The target is an HPr family phosphocarrier protein from uncultured Blautia sp.

Target sequence: MISKHIKFNSVEEITEFVNMMSRQGYNADLSRGSFIVDAKSILGVIALGLGQIIRMDIYLDKQATAYDVEQTFTKYYA

Starting antibody Fv, with heavy and light chains each numbered sequentially: VH: QVQLQQPGAELVKPGASVKMSCKASGYTFTDYWITWVKQRPGQGLEWIGDIYPETGDTNYNEKFKSKATLTVDTSSSTAYMQLRSLTSEDSAVYYCARKGEPGTLSGHAYAYWGQGTSVTVSS VL: DIVLTQSPVSLAVSLGQRATISCRASESLLISGHDELYWYQQKPGQAPKLLIYRASNLESGIPARFSGSGSRTDFTLTIHPVEADDVATYYCQQNMLMSVTFGGGTKLEIK

Modelled complex:
Amino acid sequence: MISKHIKFNSVEEITEFVNMMSRQGYNADLSRGSFIVDAKSILGVIALGLGQIIRMDIYLDKQATAYDVEQTFTKYYA
Amino acid sequence: QVQLQQPGAELVKPGASVKMSCKASGYTFTDYWITWVKQRPGQGLEWIGDIYPETGDTNYNEKFKSKATLTVDTSSSTAYMQLRSLTSEDSAVYYCARKGEPGTLSGHAYAYWGQGTSVTVSS
Amino acid sequence: DIVLTQSPVSLAVSLGQRATISCRASESLLISGHDELYWYQQKPGQAPKLLIYRASNLESGIPARFSGSGSRTDFTLTIHPVEADDVATYYCQQNMLMSVTFGGGTKLEIK
């Protein structure tokens, strides 16, 4: 399991992120404080808000490595 | 060992304010949200809000937005909640809590709790 | 807000028997392949204590006589066998959809 802080500066970035996450075989949660949403849910991710520090928790499957996941999502790292 | 220390009791008058503390130890204070929860006598639990000490970012339950203010003092590893315009409805035990470790299956559970501060509002 | 409805409000169970506590959510709690439902025990004068995370996972240090089951909207906390130390109020909790809510609680007594 990988846990990283991320941030979105526009709805376009959220859309890109959700599309990319939705192509992955693994699942992930995004959270801000007490609130948790599915990282593959566009409406959920939008609800967390722009410009906020968000925690991304990724549940690796057998086909993904931490290195590959970090390369895929590093542009969103806060 | 993660610990959250709260004062045991506060006796206050209607209309006044009270500021209560939650002193954290055993972990890096600035890396974790602190959550506040209300429990009226003989009743259930109600989420008030949370604060991220690193940034001061907050989330509030809409019901408490005009009642509670959450702050931190990072130099003393202490979170604070101020309740204003106290009425008898504010008489309760107030807990601070912290979630489990990020990136674990229990990371969204409230794993660590203070012992609670009992606030009594009386004239 | 997601409403969590617990039943019964209270129950009395003989030592060594099974206690069953229900929590029903107004919306599905299934997210990313797991249910975001949590169970806590609270004894008089004490803070809540985490028992079960993500519907069915036992927290470290909690006796194996506690178990959780269910999915989506219907969840159960089971205590078997019930011991005297289990006298407490039990709460379910969720933190989805920009809200944090608790069930109303279930008080367990020994008869």
């Amino acid at each position: 399991m990988i846990s990283k802080h991320i941030k979105f500066n526009s709805v376009e970035e959220i859309t890109e992120f959700v599309n990319m996450m939705s192509r992955q075989g693994y699942n992930a949660d995004l959270s801000r404080g007490s609130f948790i949403v599915d990282a593959k849910s566009i409406l959920g991710v939008i609800a967390l808000g722009l410009g906020q520090i968000i925690r991304m928790d990724i549940y690796l499957d057998k086909q993904a490595t931490a290195y590959d996941v970090e390369q895929t999502f590093t542009k969103y790292y806060a | 060992q993660v610990q959250l220390q709260q004062p045991g009791a506060e006796l206050v008058k209607p209309g006044a304010s009270v500021k209560m503390s939650c002193k954290a130890s055993g972990y890096t204070f600035t890396d974790y949200w602190i959550t506040w929860v209300k429990q009226r006598p003989g009743q259930g639990l109600e989420w008030i809000g949370d604060i991220y000490p690193e940034t001061g970012d907050t989330n509030y339950n809409e019901k408490f937005k005009s009642k509670a203010t959450l702050t931190v003092d990072t130099s003393s590893s202490t979170a604070y909640m101020q309740l204003r315009s106290l009425t008898s409805e504010d008489s309760a035990v107030y807990y601070c809590a912290r979630k489990g470790e990020p990136g674990t299956l229990s990371g969204h559970a409230y794993a660590y709790w203070g012992q609670g501060t009992s606030v009594t509002v009386s004239s | 807000d997601i409403v969590l409805t617990q039943s019964p409000v209270s129950l009395a169970v003989s030592l060594g028997q099974r206690a069953t506590i229900s929590c029903r959510a107004s919306e599905s709690l299934l997210i990313s392949g797991h249910d975001e439902l949590y169970w806590y025990q609270q004894k008089p004068g004490q803070a809540p204590k985490l028992l079960i995370y993500r519907a069915s996972n036992l927290e470290s240090g909690i006796p194996a006589r506690f178990s959780g089951s269910g999915s989506r909207t219907d969840f159960t906390l089971t205590i078997h066998p019930v011991e005297a130390d289990d006298v407490a109020t039990y709460y379910c909790q969720q933190n989805m959809l920009m809200s944090v809510t608790f069930g109303g609680g279930t008080k367990l007594e020994i008869k």

All structures and binding effects here come from computation rather than measurement, and may be mistaken.

The first mutant changes L to M at heavy position 105, in CDR-H3, and is predicted to be beneficial. L105 rests against target M1, while the longer, more flexible methionine also reaches target Y59, which may explain the gain. Elsewhere, heavy N59 gains a hydrogen bond to the backbone of target R32, and heavy K99 comes close to the like charge of target R55. This mutant becomes the parent sequence, on which further mutants are built and against which they are judged.

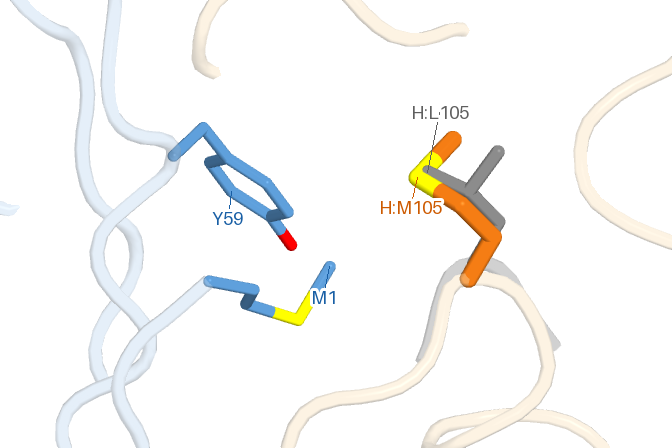
L to M at heavy 105, with the old side chain in gray, the new one in orange and target M1 and Y59 in blue. These views use one predicted model apiece and draw its polar contacts as dashes; the description keeps to bonds found in a majority of the models.

Changing S to A at light position 99, in CDR-L3, is predicted to be neutral. Either residue only grazes target F35, so the hydroxyl appears to add little. Heavy M105 slips off target Y59 at no evident cost. The parent sequence is unchanged.

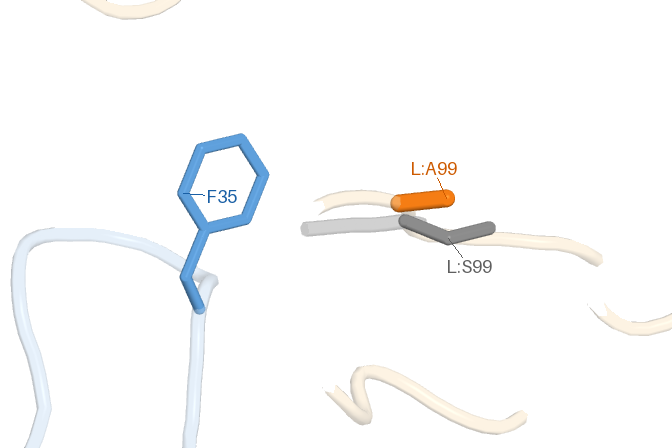
S to A at light 99, with target F35.

The next mutant combines K to M at heavy position 99, in CDR-H3, with M to K at light position 98, in CDR-L3. The pair is predicted to be strongly beneficial. Heavy K99 hydrogen bonds to the backbone of target G33 but sits near the positive R55, whereas methionine packs against G33 without that repulsion. Light 98 shifts from target F35 to A47. Heavy H108 also trades a hydrogen bond to target D29 for one to S31, and light S32 picks up D29. Charge relief is a plausible cause, though the mutations cannot be credited separately. Both enter the parent sequence.

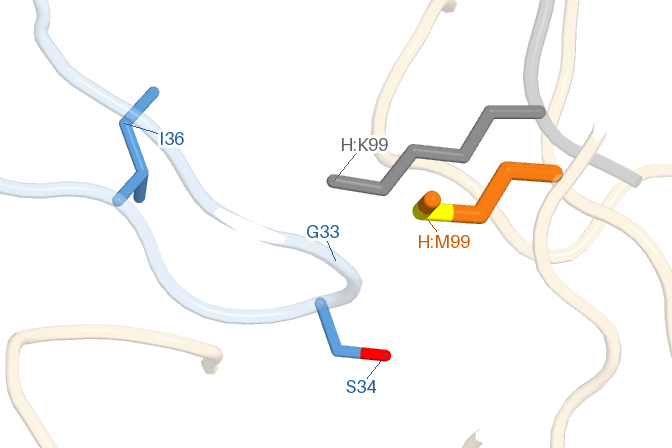
K to M at heavy 99, with target G33, S34 and I36.

A neutral effect is predicted for going back from M to L at heavy position 105. In this background both side chains only brush target M1 and Y59, so the earlier advantage of methionine seems to depend on its surroundings. The parent sequence keeps M105.

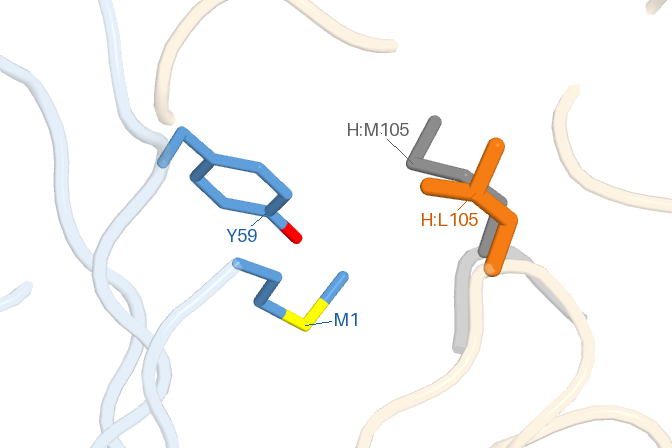
M to L at heavy 105, with target M1 and Y59.

Four light mutations come together: S to K at position 32 and E to L at 36 in CDR-L1, R to Q at 54 in CDR-L2, and S to F at 99. The set is predicted to be strongly deleterious. Light S32 hydrogen bonds to target N27, A28 and D29, while lysine loses these bonds and lands near the positive target K40. Light Q54 gives up the arginine's salt bridge to target D29 and hydrogen bond to Y59. Light L36 still packs on target I36, and light F99 hardly meets F35. The lost polar contacts are the likeliest cause, and none of the mutations is kept.

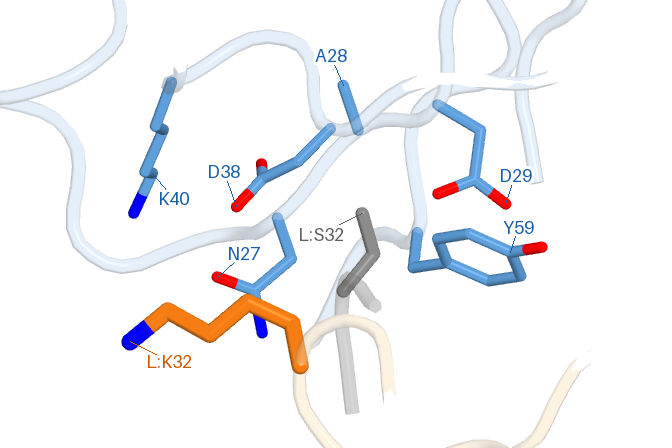
S to K at light 32, with target N27, A28, D29, D38, K40 and Y59.

In CDR-H3, G to D at heavy position 103 with T to I at 104 is predicted to be highly deleterious. Both original residues make only glancing contacts, and their replacements just skim target M1. Heavy M99 loses its packing on target G33, and light H34 its hydrogen bond to target Y59. The direct contacts hardly explain so large an effect. The loop may need the flexibility of glycine, or the new acid may be unwelcome near target D57. The parent sequence stands.

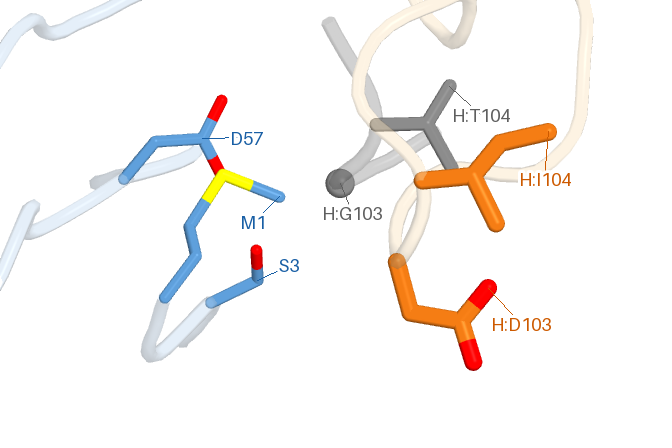
G to D at heavy 103 and T to I at heavy 104, with target M1, S3 and D57.

T to A at heavy position 58, in CDR-H2, is predicted to be neutral. Both residues lie at the fringe of the interface near target R32, where the threonine side chain seems to do little. The mutation is not carried forward.

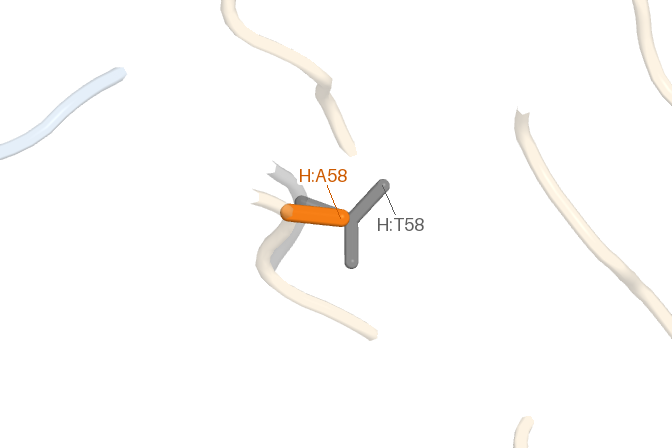
T to A at heavy 58, with no target residue near enough to draw.

For S to R at light position 32 together with H to R at light 34, both in CDR-L1, the prediction is strongly deleterious. Light R32 forms a salt bridge with target D38 and light R34 one with target D29. In exchange, the serine's hydrogen bonds to target N27, A28 and D29 disappear, as does the histidine's to Y59. Both mutants with a long, basic residue at light 32 fare badly, suggesting that a small polar one fits better, although neither isolates the position. The pair is dropped.

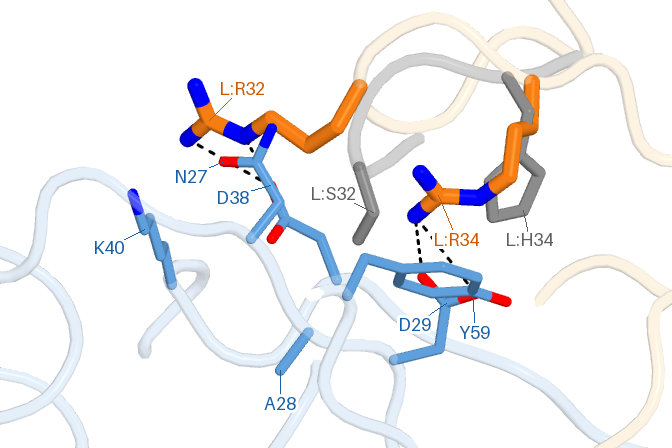
S to R at light 32 and H to R at light 34, with target N27, A28, D29, D38, K40 and Y59.

On its own, R to Y at light position 54 is predicted to be deleterious. Tyrosine keeps the hydrogen bond to target Y59 but cannot form the salt bridge to D29, and heavy H108 moves from target S31 to D57. A positive charge probably helps here, especially with the acidic light E36 also close to target D29. R54 stays in the parent sequence.

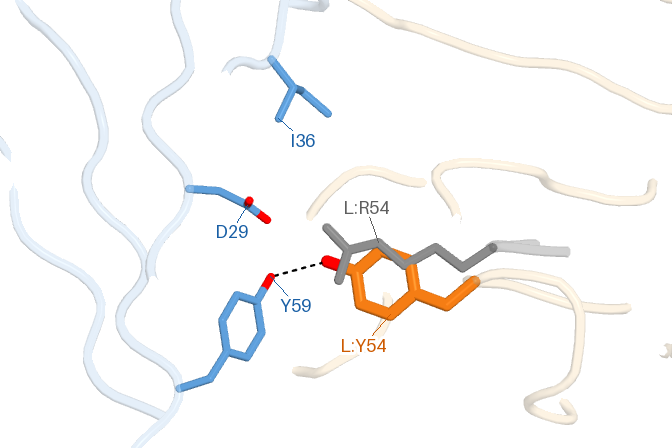
R to Y at light 54, with target D29, I36 and Y59.

Pairing G to S at light position 33 with E to D at light 36, both in CDR-L1, gives a mutant predicted to be neutral. Light 33 stays at the margin near target N27. The shorter aspartate no longer crowds the like charge of target D29, but it also stops packing on I36, and these effects may cancel. Neither mutation is kept.

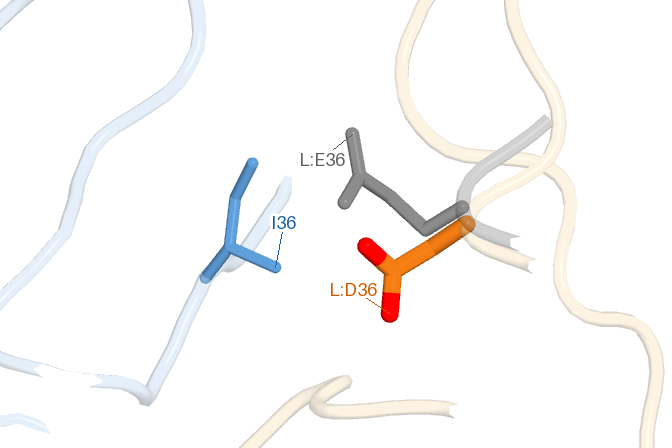
E to D at light 36, with target I36.

W to L at heavy position 33, in CDR-H1, is predicted to be strongly deleterious. The broad tryptophan ring lies against target R32 and G33, while leucine reaches G33 and S34 and leaves R32. Heavy W47, N59 and M99 all lose contacts with the same stretch, so the ring probably helps seat this target turn in the binding site. The parent sequence retains W33.

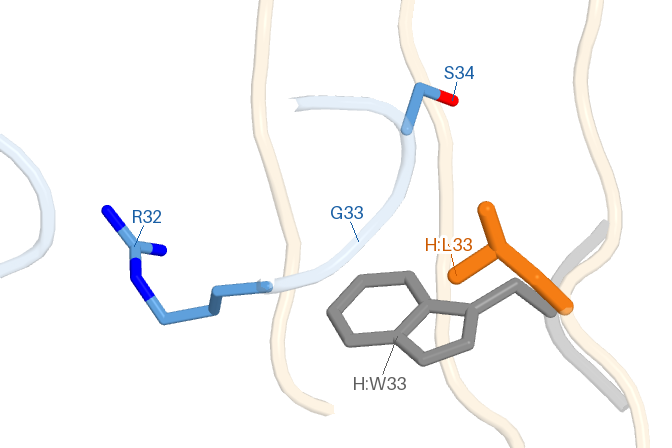
W to L at heavy 33, with target R32, G33 and S34.

A beneficial effect is predicted for E to Q at light position 36 with M to L at light 96, in CDR-L3. Glutamine keeps the packing on target I36 while removing the negative charge beside target D29. Light L96 packs on I36 too, where methionine only grazed it. Either mutation could be responsible, and the gain comes even though light H34 loses its hydrogen bonds to target D29 and Y59. Both join the parent sequence.

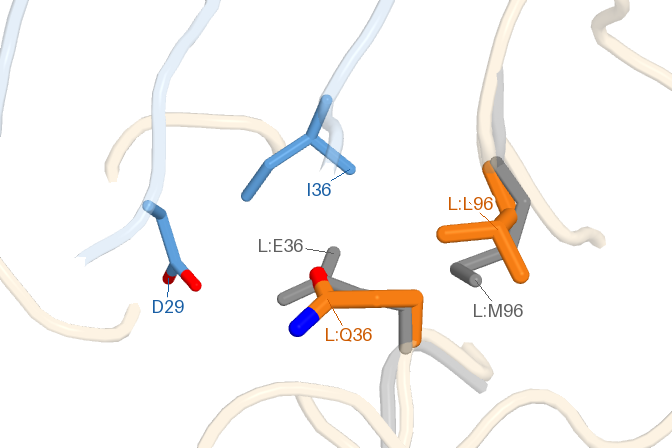
E to Q at light 36 and M to L at light 96, with target D29 and I36.

Another mutant has H to Y at heavy position 108, plus H to R at light 34, L to G at light 97 and K to L at light 98. It is predicted to be beneficial. Heavy Y108 leaves the histidine's partner, target S31, to hydrogen bond with D29 and D57 and pack on D29 and I36. Light R34 stays against target Y59 and adds a salt bridge to D61.

In CDR-L3, light G97 sheds the leucine's packing on target V37, G44 and A47 but keeps the backbone hydrogen bond to I36. Light L98 settles on target F35 and A47, a nonpolar patch that lysine hardly touched. Light R54 loses its salt bridge to target D29, perhaps tolerably now that heavy Y108 engages that residue. Individual contributions are unresolved, and all four mutations pass into the parent sequence.

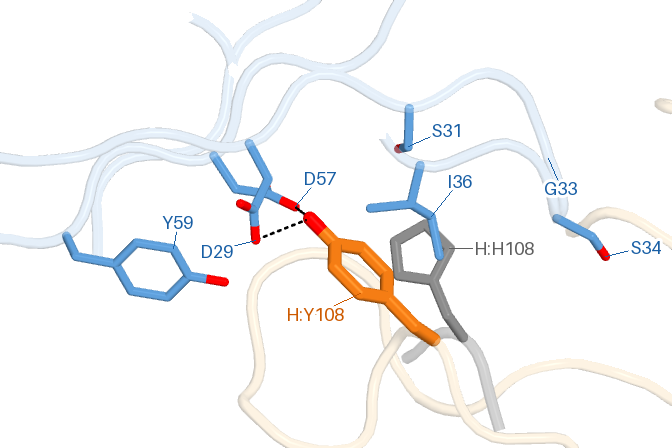
H to Y at heavy 108, with target D29, S31, G33, S34, I36, D57 and Y59.

Y to L at heavy position 110, in CDR-H3, is combined with R to K at light 34, N to L at light 95 and G to A at light 97. The result is predicted to be severely deleterious. Heavy L110 has no hydroxyl to replace the tyrosine's hydrogen bond to target S34, and light K34 holds neither target Y59 nor D61. Light L95 packs on target S34 as well as I36, and light A97 preserves the backbone bond to I36. The lost bond to S34 is a plausible cause, but it is not isolated. The parent sequence is unchanged.

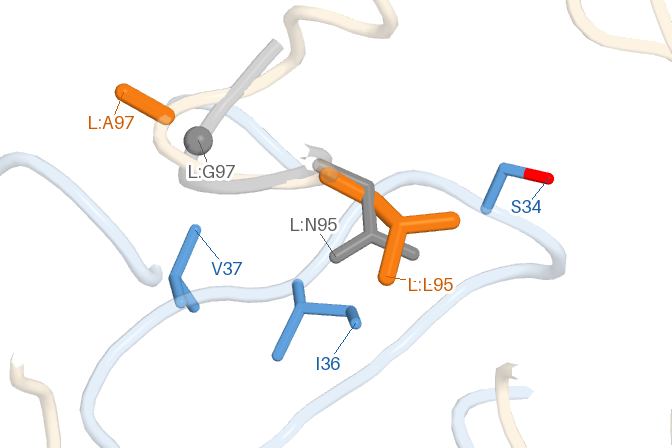
G to A at light 97 and N to L at light 95, with target S34, I36 and V37.

Returning from R to H at light position 34 is predicted to be neutral. Histidine still packs on target Y59 but lacks the salt bridge to D61. That bridge therefore seems dispensable, and the earlier gain probably owes more to the mutations that accompanied R34. The parent sequence keeps the arginine.

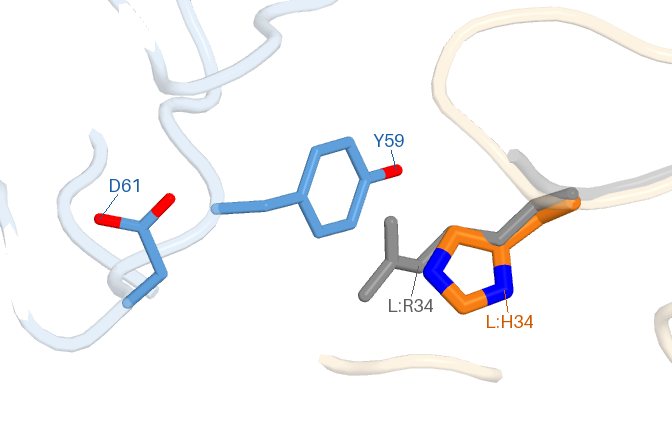
R to H at light 34, with target Y59 and D61.

A mutant with T to S at heavy position 35, in CDR-H1, and D to L at heavy 50, in CDR-H2, is predicted to be strongly deleterious. Heavy T35 only brushes target S34, but heavy D50 hydrogen bonds to both its backbone and its side chain. The mutant cannot be placed reliably on the target, so its contacts are unknown. Leucine cannot accept hydrogen bonds, which makes it the likelier cause. Neither mutation is kept.

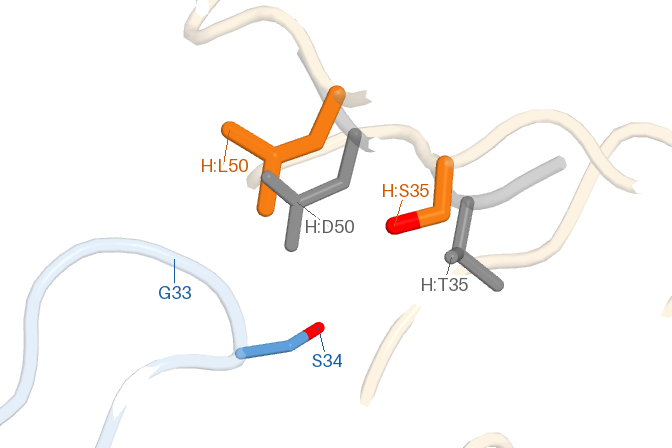
D to L at heavy 50 and T to S at heavy 35, with target G33 and S34.

T to M at heavy position 58 is predicted to be neutral. A backbone hydrogen bond to target R32 gives way to a faint contact at no apparent cost. As with alanine, the side chain seems to matter little, and the parent sequence keeps T58.

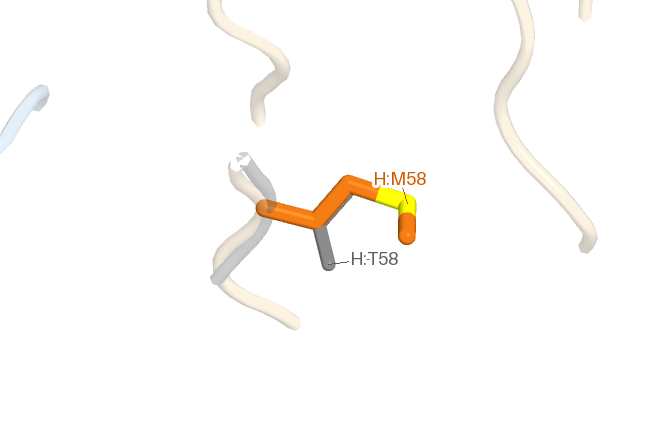
T to M at heavy 58, with no target residue near enough to draw.

The best design overall is the parent sequence as it now stands, with a confidently modelled interface and predicted binding much better than at the start. It differs from the start by heavy M99, M105 and Y108, and light R34, Q36, L96, G97 and L98.

Final sequence: VH: QVQLQQPGAELVKPGASVKMSCKASGYTFTDYWITWVKQRPGQGLEWIGDIYPETGDTNYNEKFKSKATLTVDTSSSTAYMQLRSLTSEDSAVYYCARMGEPGTMSGYAYAYWGQGTSVTVSS VL: DIVLTQSPVSLAVSLGQRATISCRASESLLISGRDQLYWYQQKPGQAPKLLIYRASNLESGIPARFSGSGSRTDFTLTIHPVEADDVATYYCQQNLGLSVTFGGGTKLEIK

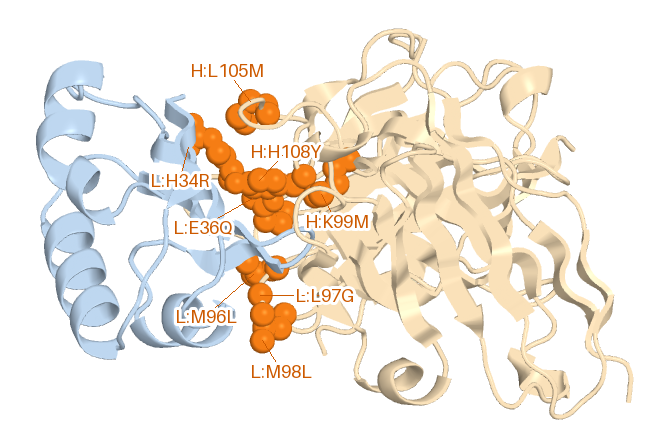
The final complex, with the target in pale blue, the binder in pale orange and the side chains that differ from the start as orange spheres.

The predictions favor a binder that encloses the target turn from R32 to S34. This calls for a large aromatic at heavy 33, and probably for hydrogen-bonding partners for target S34, as heavy D50 and Y110 provide. Next to the turn, target F35, I36 and A47 appear to suit nonpolar packing, such as that of light L98, alongside a backbone hydrogen bond from light 97. Around target N27, D29, D57 and Y59, the favored designs have a small polar residue at light 32, arginine at light 54 and tyrosine at heavy 108.

Uncharged residues are favored at heavy 99 and light 36, near target R55 and D29 respectively, although that evidence comes from combined mutations. The predictions argue against shrinking heavy W33, removing the polar groups around target S34, placing a long basic residue at light 32, or replacing heavy G103 and T104 with D and I. An extra salt bridge is no guarantee of a predicted gain. Heavy 58 appears tolerant, and light 99 accepts either S or A.